Engineer: The target is a sigma-70 family RNA polymerase sigma factor from Alphaproteobacteria: MTVRNDIVDLIPSLRVYAWALTRRHEDVDDLVQATLVKAIDKIDSFQPGSNLRAWLKTIMRNTFLNDIAKMKRVSTGSEDCVSTTLSEPATQEWTMRGGELMEAVAKLPLPYRETLVVVVMLGESYETAAEMFGVQIGTIKSRVNRSRAMVARELEGGRVTEELRRDEPLHGTGDIRPV

The starting antibody Fv, numbered sequentially along each chain, is: VH: EVQLVESGGGLIQPGGSLRLSCVVSGFTVSSYWMSWIRQAPGKGLEWVSVIQLMGTIYYADSVKGRFTISRDSSQNTLYLQMNSLRAEDTAVYYCARIKGNIDAWGQGTLVTVSS VL: DIQMTQSPSPLSASVGDRVTITCQASQDIDNLVNWYQQKPGKAPKLLIHDASTLQAGVPSRFSGSGSGTDFTFTISSLQPEDIATYYCQQDKSFPVTFGGGTKVEIK

The predicted pose of the binder on its target:
């Protein structure tokens, strides 16, 4: 069972993932808070010694996806304002929004965006990401490769950062981080 | 050195139950995805089940509802509880570790389901 | 489910021959195919992962290629110790699926 300090130490990474899901800085803290409330409610299902960071992100992902499903049912088929309103105040740097890279990441479809953030930016293993997203390891390998290619194309149309170019081939990226 | 040793196979009548064990060494059973893969005599390989790092489990449709995968980190052992066995479950059952790929296999244990 | 169709099965060849085994996926699986060797009475052994990457310690006469739906496994010069059944396996999605196997025999 995690102590309070373990949870506090994990909040920055939860905020990064919350941004990857919502793309809106004003929604990040609410999603983090909802996640922590559900985590306390479900704490008995957490296996001691397993990856608490990934477990919390799984709860966050499920919370987010359920919220999207509810909004679609309530909105009776109208365009979802959350999905079409990617307006964020750039002057309020509460989110992980940093620059051209984060703008390019925000343009990715959700499966690629969350995979890139969780694996490449937050350093989770392919195995962990695959478990979080309910897919095979190979799907994660494919998504990482394609998301890097998509971001590189977006930055090529505007700006290129050294991080995307330096060490990440589009194929065969089985060892991105230590496990 | 990584080792996986299966046991618990044998002859059983249809409808019976068996529990397979796989004792691992050289790594901790909960630190990797662990899987059961089977091979009917003279046939190809068939994936059965996987248990993942946070305890998420998948089953092949052919065994869903009848088989239960589990692990015990204190004994460093993977299990497969097989209930309501059928003749088509006759196979050698392999324990496997997944580290990016299936990178280690046990020697297998034979399960024969026959009247 | 992704079906893996493997051919030929079986295959007979002479020592020194170039042996080619193919595997076709029922849908695009990128380069996410693995190849295993299984000798009689033994567990399978991973030879190649991600279509073309050799496992450490695997002889260089083994190779793999392909992407999308069509994959090839090659033994450049067949040796007597290569008598085995070879399986492809897709790593793209659940359920995990294998090809039917190719038993390689020496004439």
């Amino acid at each position: 069972m995690t102590v309070r300090n373990d949870i506090v130490d994990l909040i920055p990474s939860l905020r990064v993932y919350a941004w990857a899901l919502t793309r809106r800085h004003e929604d990040v803290d609410d999603l983090v808070q909802a996640t922590l409330v559900k985590a306390i409610d479900k704490i008995d299902s957490f296996q001691p010694g397993s990856n608490l960071r990934a477990w919390l992100k799984t709860i966050m992902r499920n919370t987010f996806l359920n919220d999207i499903a509810k909004m679609k049912r309530v909105s009776t088929g109208s365009e979802d304002c959350v999905s079409t309103t990617l307006s964020e105040p750039a002057t309020q740097e509460w989110t992980m929004r940093g620059g051209e890279l984060m703008e390019a990441v925000a343009k990715l479809p959700l499966p690629y965006r969350e995979t890139l953030v969780v694996v490449v930016m937050l350093g989770e293993s392919y195995e962990t990401a695959a478990e979080m997203f309910g897919v095979q390891i190979g799907t994660i390998k494919s998504r990482v490769n394609r998301s890097r290619a998509m971001v590189a194309r977006e930055l090529e149309g505007g700006r290129v950062t050294e991080e995307l170019r330096r060490d990440e081939p589009l194929h065969g990226t089985g060892d991105i981080r230590p496990v | 050195e990584v080792q996986l040793v299966e046991s618990g196979g044998g002859l059983i009548q249809p409808g019976g139950s068996l529990r397979l064990s796989c004792v691992v060494s050289g790594f901790t059973v909960s630190s990797y995805w662990m899987s059961w893969i089977r091979q009917a005599p003279g046939k190809g390989l068939e994936w059965v089940s996987v248990i993942q790092l946070m305890g998420t489990i998948y089953y092949a449709d052919s065994v869903k509802g009848r088989f239960t995968i589990s692990r015990d980190s204190s004994q460093n052992t993977l299990y497969l509880q097989m209930n309501s066995l059928r003749a088509e479950d006759t196979a050698v059952y392999y324990c496997a570790r997944i580290k990016g790929n299936i990178d280690a296999w046990g020697q297998g244990t034979l399960v024969t389901v026959s009247s | 489910d992704i079906q893996m169709t493997q051919s030929p099965s079986p295959l007979s060849a002479s020592v020194g021959d170039r042996v080619t085994i193919t595997c076709q996926a029922s849908q695009d699986i990128d380069n996410l195919v693995n190849w295993y060797q299984q000798k009689p009475g033994k567990a399978p052994k991973l030879l190649i992962h991600d279509a073309s990457t050799l496992q450490a310690g695997v002889p260089s006469r083994f190779s793999g290629s392909g992407s999308g739906t069509d994959f090839t496994f090659t033994i450049s010069s067949l040796q007597p110790e290569d008598i085995a059944t070879y399986y492809c396996q897709q790593d793209k999605s659940f359920p995990v699926t294998f090809g039917g196997g190719t038993k390689v025999e020496i004439k």

Analyst: Every structure and binding outcome here is computed rather than measured.

Engineer: How does the heavy M54A mutant bind compared with the starting design?

Analyst: It is predicted to bind about as well, so methionine stays. In CDR-H2, it rests against target A54, W55 and E131. Alanine loses the E131 packing but keeps the rest, including a backbone hydrogen bond to E131. New contacts, heavy W33 with target E131 and heavy L53 with target N51, may compensate.

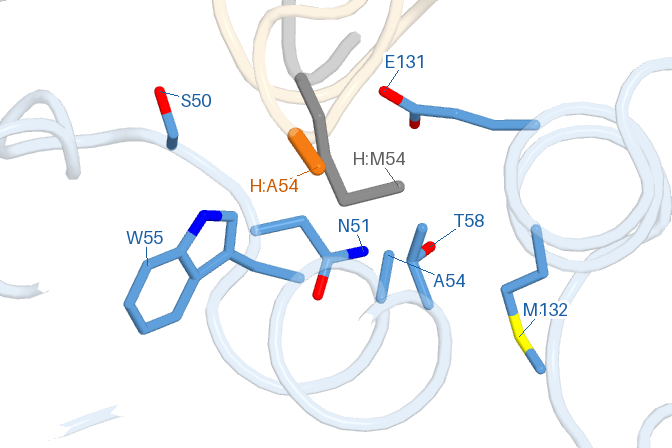
Heavy M54A, old side chain gray and new orange, with target residues including N51, A54, W55 and E131 in blue. Dashes in these pictures mark polar contacts in a single prediction; the text counts only contacts that most of the models share.

Engineer: What would you expect from light K92R?

Analyst: Expect roughly unchanged binding, so lysine stays. This CDR-L3 residue hydrogen-bonds to target T139 through its backbone, which arginine does too.

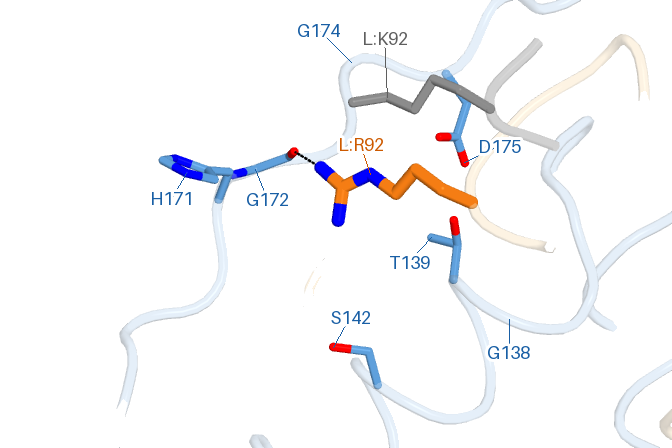
Light K92R with target G138, T139 and S142.

Engineer: What does heavy Q52N do to the interaction?

Analyst: It greatly loosens the predicted interaction. The CDR-H2 glutamine lies against target E131, whereas the mutant cannot be placed reliably. Asparagine keeps the amide but is a carbon shorter, so reach may matter.

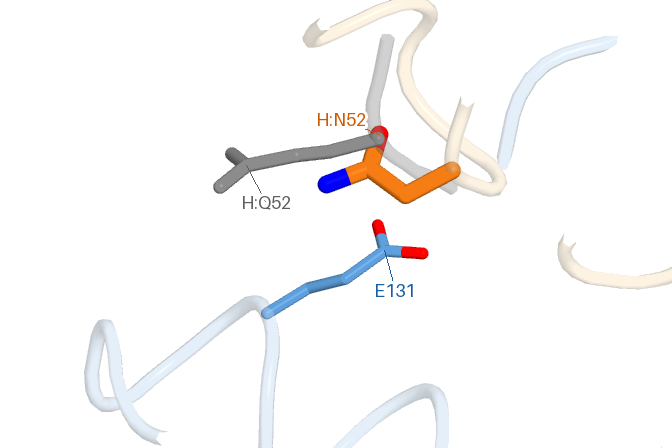
Heavy Q52N with target E131.

Engineer: Evaluate the effect of light D30K on affinity.

Analyst: Predicted affinity falls sharply. The CDR-L1 aspartate hydrogen-bonds to target S142 and forms a salt bridge with target R146. The mutant's pose is uncertain, but lysine plausibly turns that attraction into repulsion.

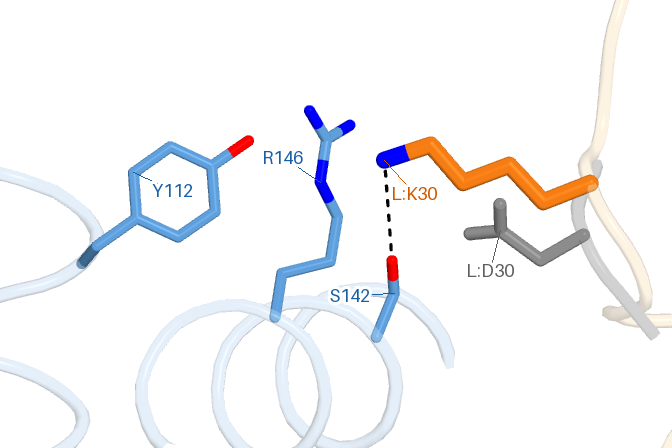
Light D30K with target Y112, S142 and R146.

Engineer: How does light V96K compare with the best design so far?

Analyst: It is predicted to bind far more weakly. The CDR-L3 valine only grazes target Q136, yet lysine leaves no dependable pose. Perhaps a long, charged side chain cannot be accommodated there.

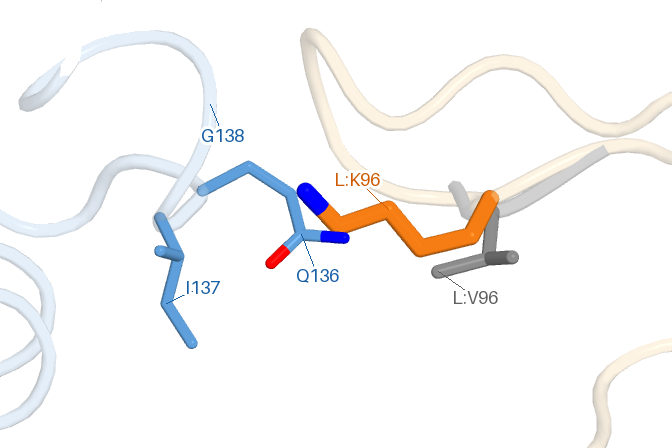
Light V96K laid onto the earlier design's pose, with target Q136, I137 and G138.

Engineer: What should I expect from light F94W?

Analyst: Expect much the same binding, so phenylalanine stays. Either ring in CDR-L3 leans on target Q136, and the larger one finds no new partner.

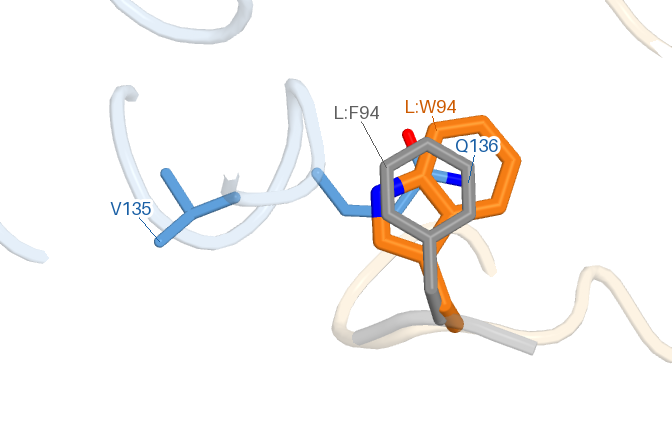
Light F94W with target V135 and Q136.

Engineer: Say what light V96R does to the interaction.

Analyst: It loosens the modelled interaction severely. Valine's faint contact with target Q136 gives way to an unresolved pose. Arginine and lysine fare alike, suggesting trouble with length, positive charge or both.

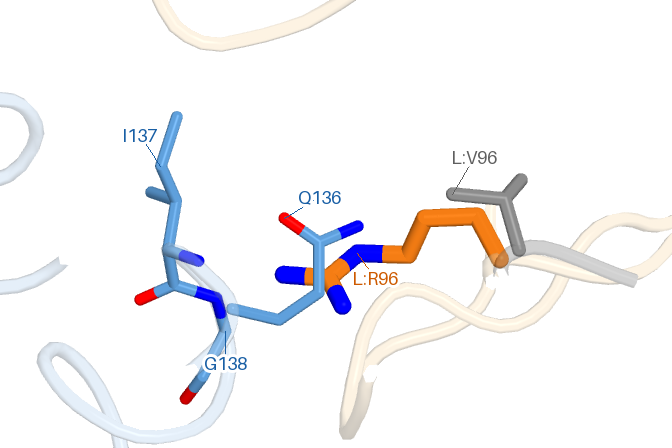
Light V96R laid onto the earlier design's pose, with target Q136, I137 and G138.

Engineer: How does heavy W33N affect affinity?

Analyst: Computed affinity drops steeply. The CDR-H1 tryptophan spreads across target E127, A130 and I137. Asparagine yields no trustworthy pose, probably because a small polar group cannot replace that broad surface.

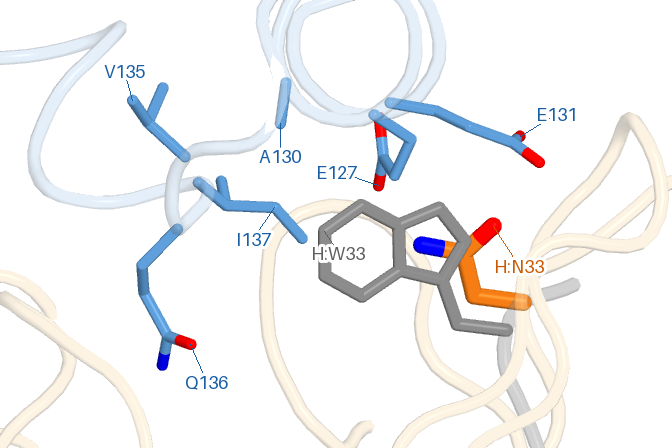
Heavy W33N with target E127, A130 and I137.

Engineer: Describe how the heavy W33K mutant binds.

Analyst: Far more weakly than the best design so far, the predictions say, and without a settled pose. Lysine could in principle pair with target E127, but charge seems no substitute for the ring's packing.

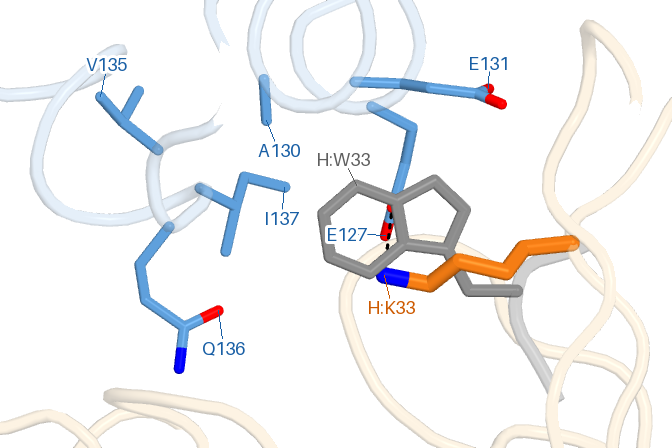
Heavy W33K with target E127, A130 and I137.

Engineer: What would you expect if heavy G100Q were applied?

Analyst: Expect stronger binding; this becomes the best design so far. Glutamine keeps the CDR-H3 glycine's backbone hydrogen bond to target E127 and adds a side chain that settles against target Y126. That added packing probably explains the gain.

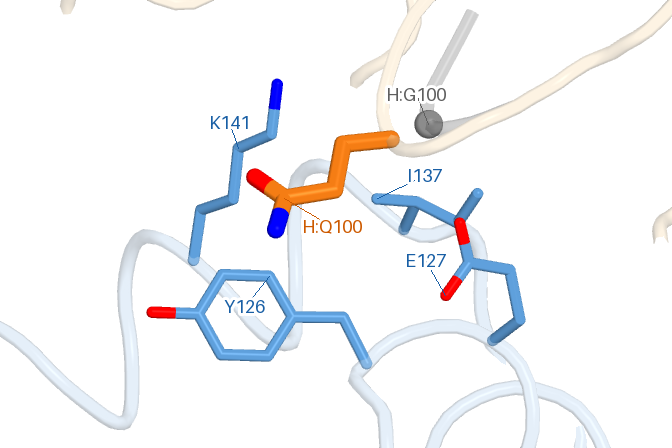
Heavy G100Q with target Y126, E127 and K141.

Engineer: With that swap carried forward, what does heavy L53F do?

Analyst: It loosens the predicted interaction. Either residue in CDR-H2 contacts target E127 and T128 and makes a backbone hydrogen bond to target E131. However, heavy W33 loses a hydrogen bond it now makes to the target E127 backbone, so the bulkier ring may disturb its neighbour's fit.

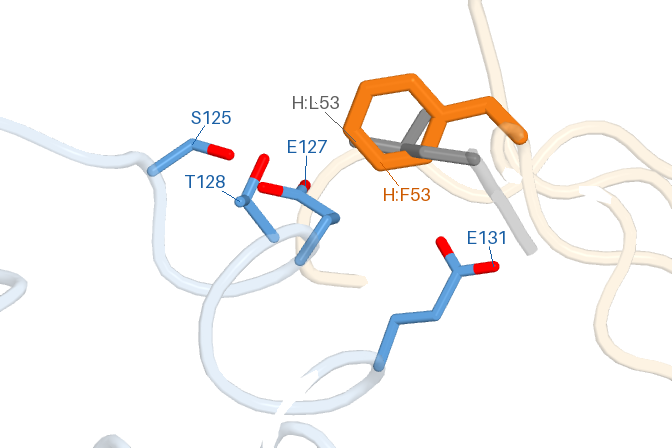
Heavy L53F with target E127, T128 and E131.

Engineer: Evaluate heavy Q52R for affinity.

Analyst: Predicted affinity decreases greatly. Glutamine's packing against target E131 gives way to no reliable arrangement, despite arginine's complementary charge. Since shorter asparagine also fares badly, this position seems to need glutamine's particular size and shape.

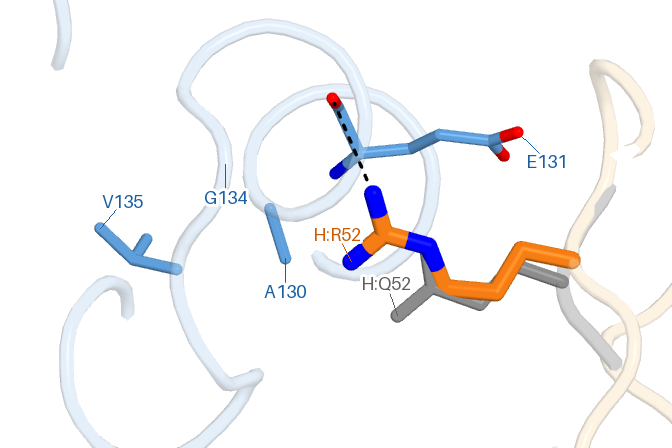
Heavy Q52R with target A130, E131 and G134.

Engineer: How does heavy I98V compare with the best design so far?

Analyst: It is modelled to bind about equally, so isoleucine stays. Both residues in CDR-H3 merely brush target E127 and I137, so the missing carbon apparently contributes little.

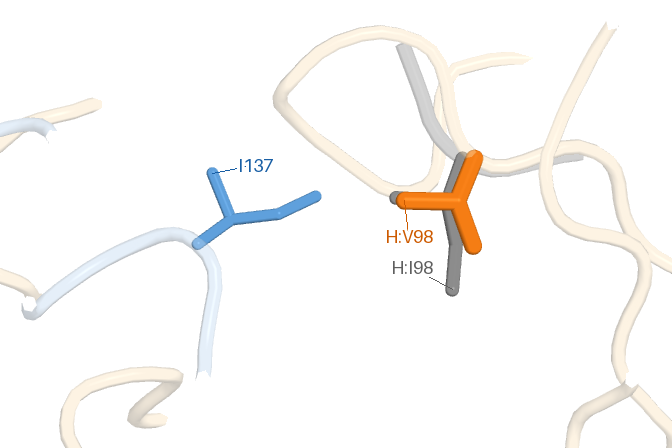
Heavy I98V with target I137.

Engineer: What do you expect from heavy V29F?

Analyst: Expect stronger binding, and the swap is kept. Neither residue at this CDR-H1 position touches the target consistently. Elsewhere, heavy K99 gains a salt bridge with target E127, and heavy Q100 comes to rest against target K141. Phenylalanine may reposition the loops from within, though the contacts don't show how.

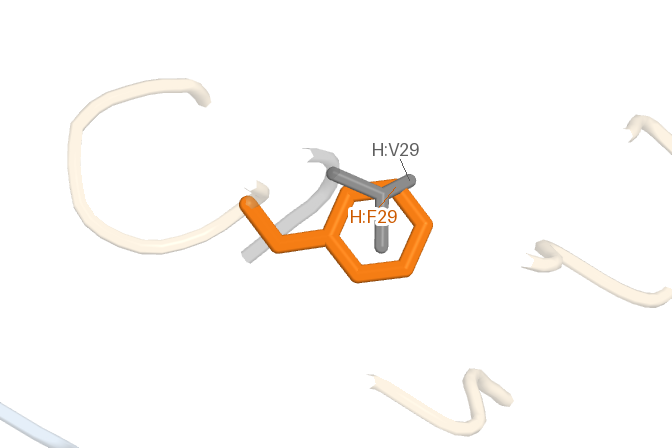
Heavy V29F, with no target residue close enough to be drawn.

Engineer: Say what heavy T56K does to the interaction.

Analyst: It loosens the computed interaction. Lysine retains the CDR-H2 threonine's packing and backbone hydrogen bond with target E131, but loses the side-chain hydrogen bond. A well-placed hydroxyl appears to be worth more here than a flexible positive charge.

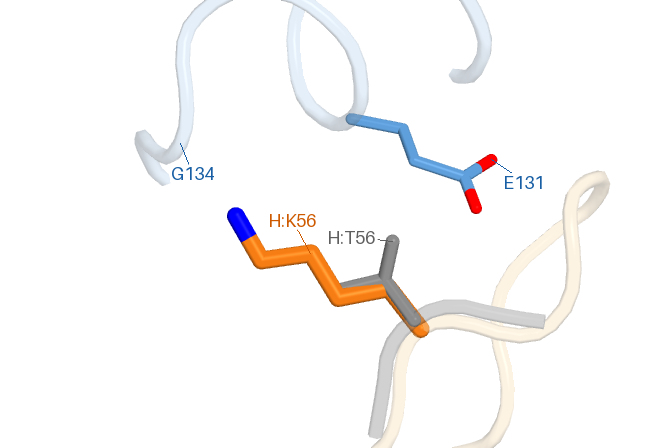
Heavy T56K with target E131 and G134.

Engineer: What is the effect of light L32V on affinity?

Analyst: Predicted affinity increases, making this the best design so far. The CDR-L1 leucine touches target G138 and K141, while valine touches only G138. Heavy Q100 also loses its packing against target K141, but light K92 gains packing against target G138 and T139. The smaller side chain may let CDR-L3 sit closer to that helix.

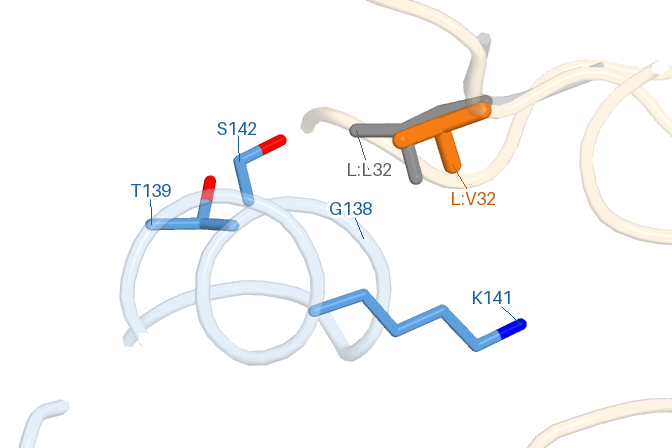
Light L32V with target G138, T139 and K141.

Engineer: Describe how light D91S binds compared with that design.

Analyst: It is predicted to bind about the same, so aspartate stays. This CDR-L3 position holds target G138 by a hydrogen bond between backbones, which serine preserves. Heavy Q100 regains packing against target K141, without evident benefit.

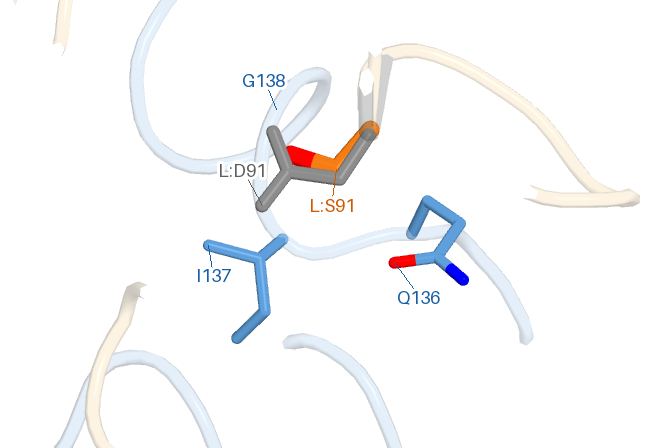
Light D91S with target Q136, I137 and G138.

Engineer: Which design is best overall?

Analyst: The one carrying heavy G100Q, heavy V29F and light L32V. It has a confidently modelled interface and is predicted to bind far better than the start: VH: EVQLVESGGGLIQPGGSLRLSCVVSGFTFSSYWMSWIRQAPGKGLEWVSVIQLMGTIYYADSVKGRFTISRDSSQNTLYLQMNSLRAEDTAVYYCARIKQNIDAWGQGTLVTVSS VL: DIQMTQSPSPLSASVGDRVTITCQASQDIDNVVNWYQQKPGKAPKLLIHDASTLQAGVPSRFSGSGSGTDFTFTISSLQPEDIATYYCQQDKSFPVTFGGGTKVEIK

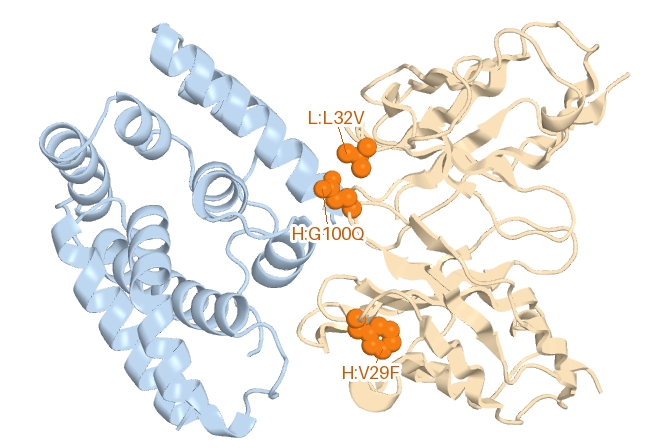
The whole final complex, target pale blue and binder pale orange, with side chains that differ from the start as orange spheres.

Engineer: What does this target want from a binder?

Analyst: The predictions favor a binder that grips two helical stretches. Around target Y126 to E131, they favor a broad aromatic at heavy W33, glutamine at heavy 52 and 100, leucine at heavy 53 and a hydroxyl at heavy T56. The CDR-H2 backbone hydrogen-bonds to target E131, and heavy K99 pairs with target E127.

Around target G138 to R146, they favor acids facing basic residues: light D30 with target R146 and, though it is never swapped, light D50 with target K141. A compact light V32 suits target G138, and phenylalanine at heavy 29 seems to help indirectly. Heavy 54 and 98 and light 91, 92 and 94 tolerate the swaps tried.

The predictions argue most strongly against giving up the heavy W33 ring, changing the length of heavy Q52, or putting long positive side chains at light 30 or 96. Phenylalanine at heavy 53 and lysine at heavy 56 also cost predicted affinity. Even beside the target's glutamates, added positive charge does not appear to make up for lost packing or hydrogen bonds.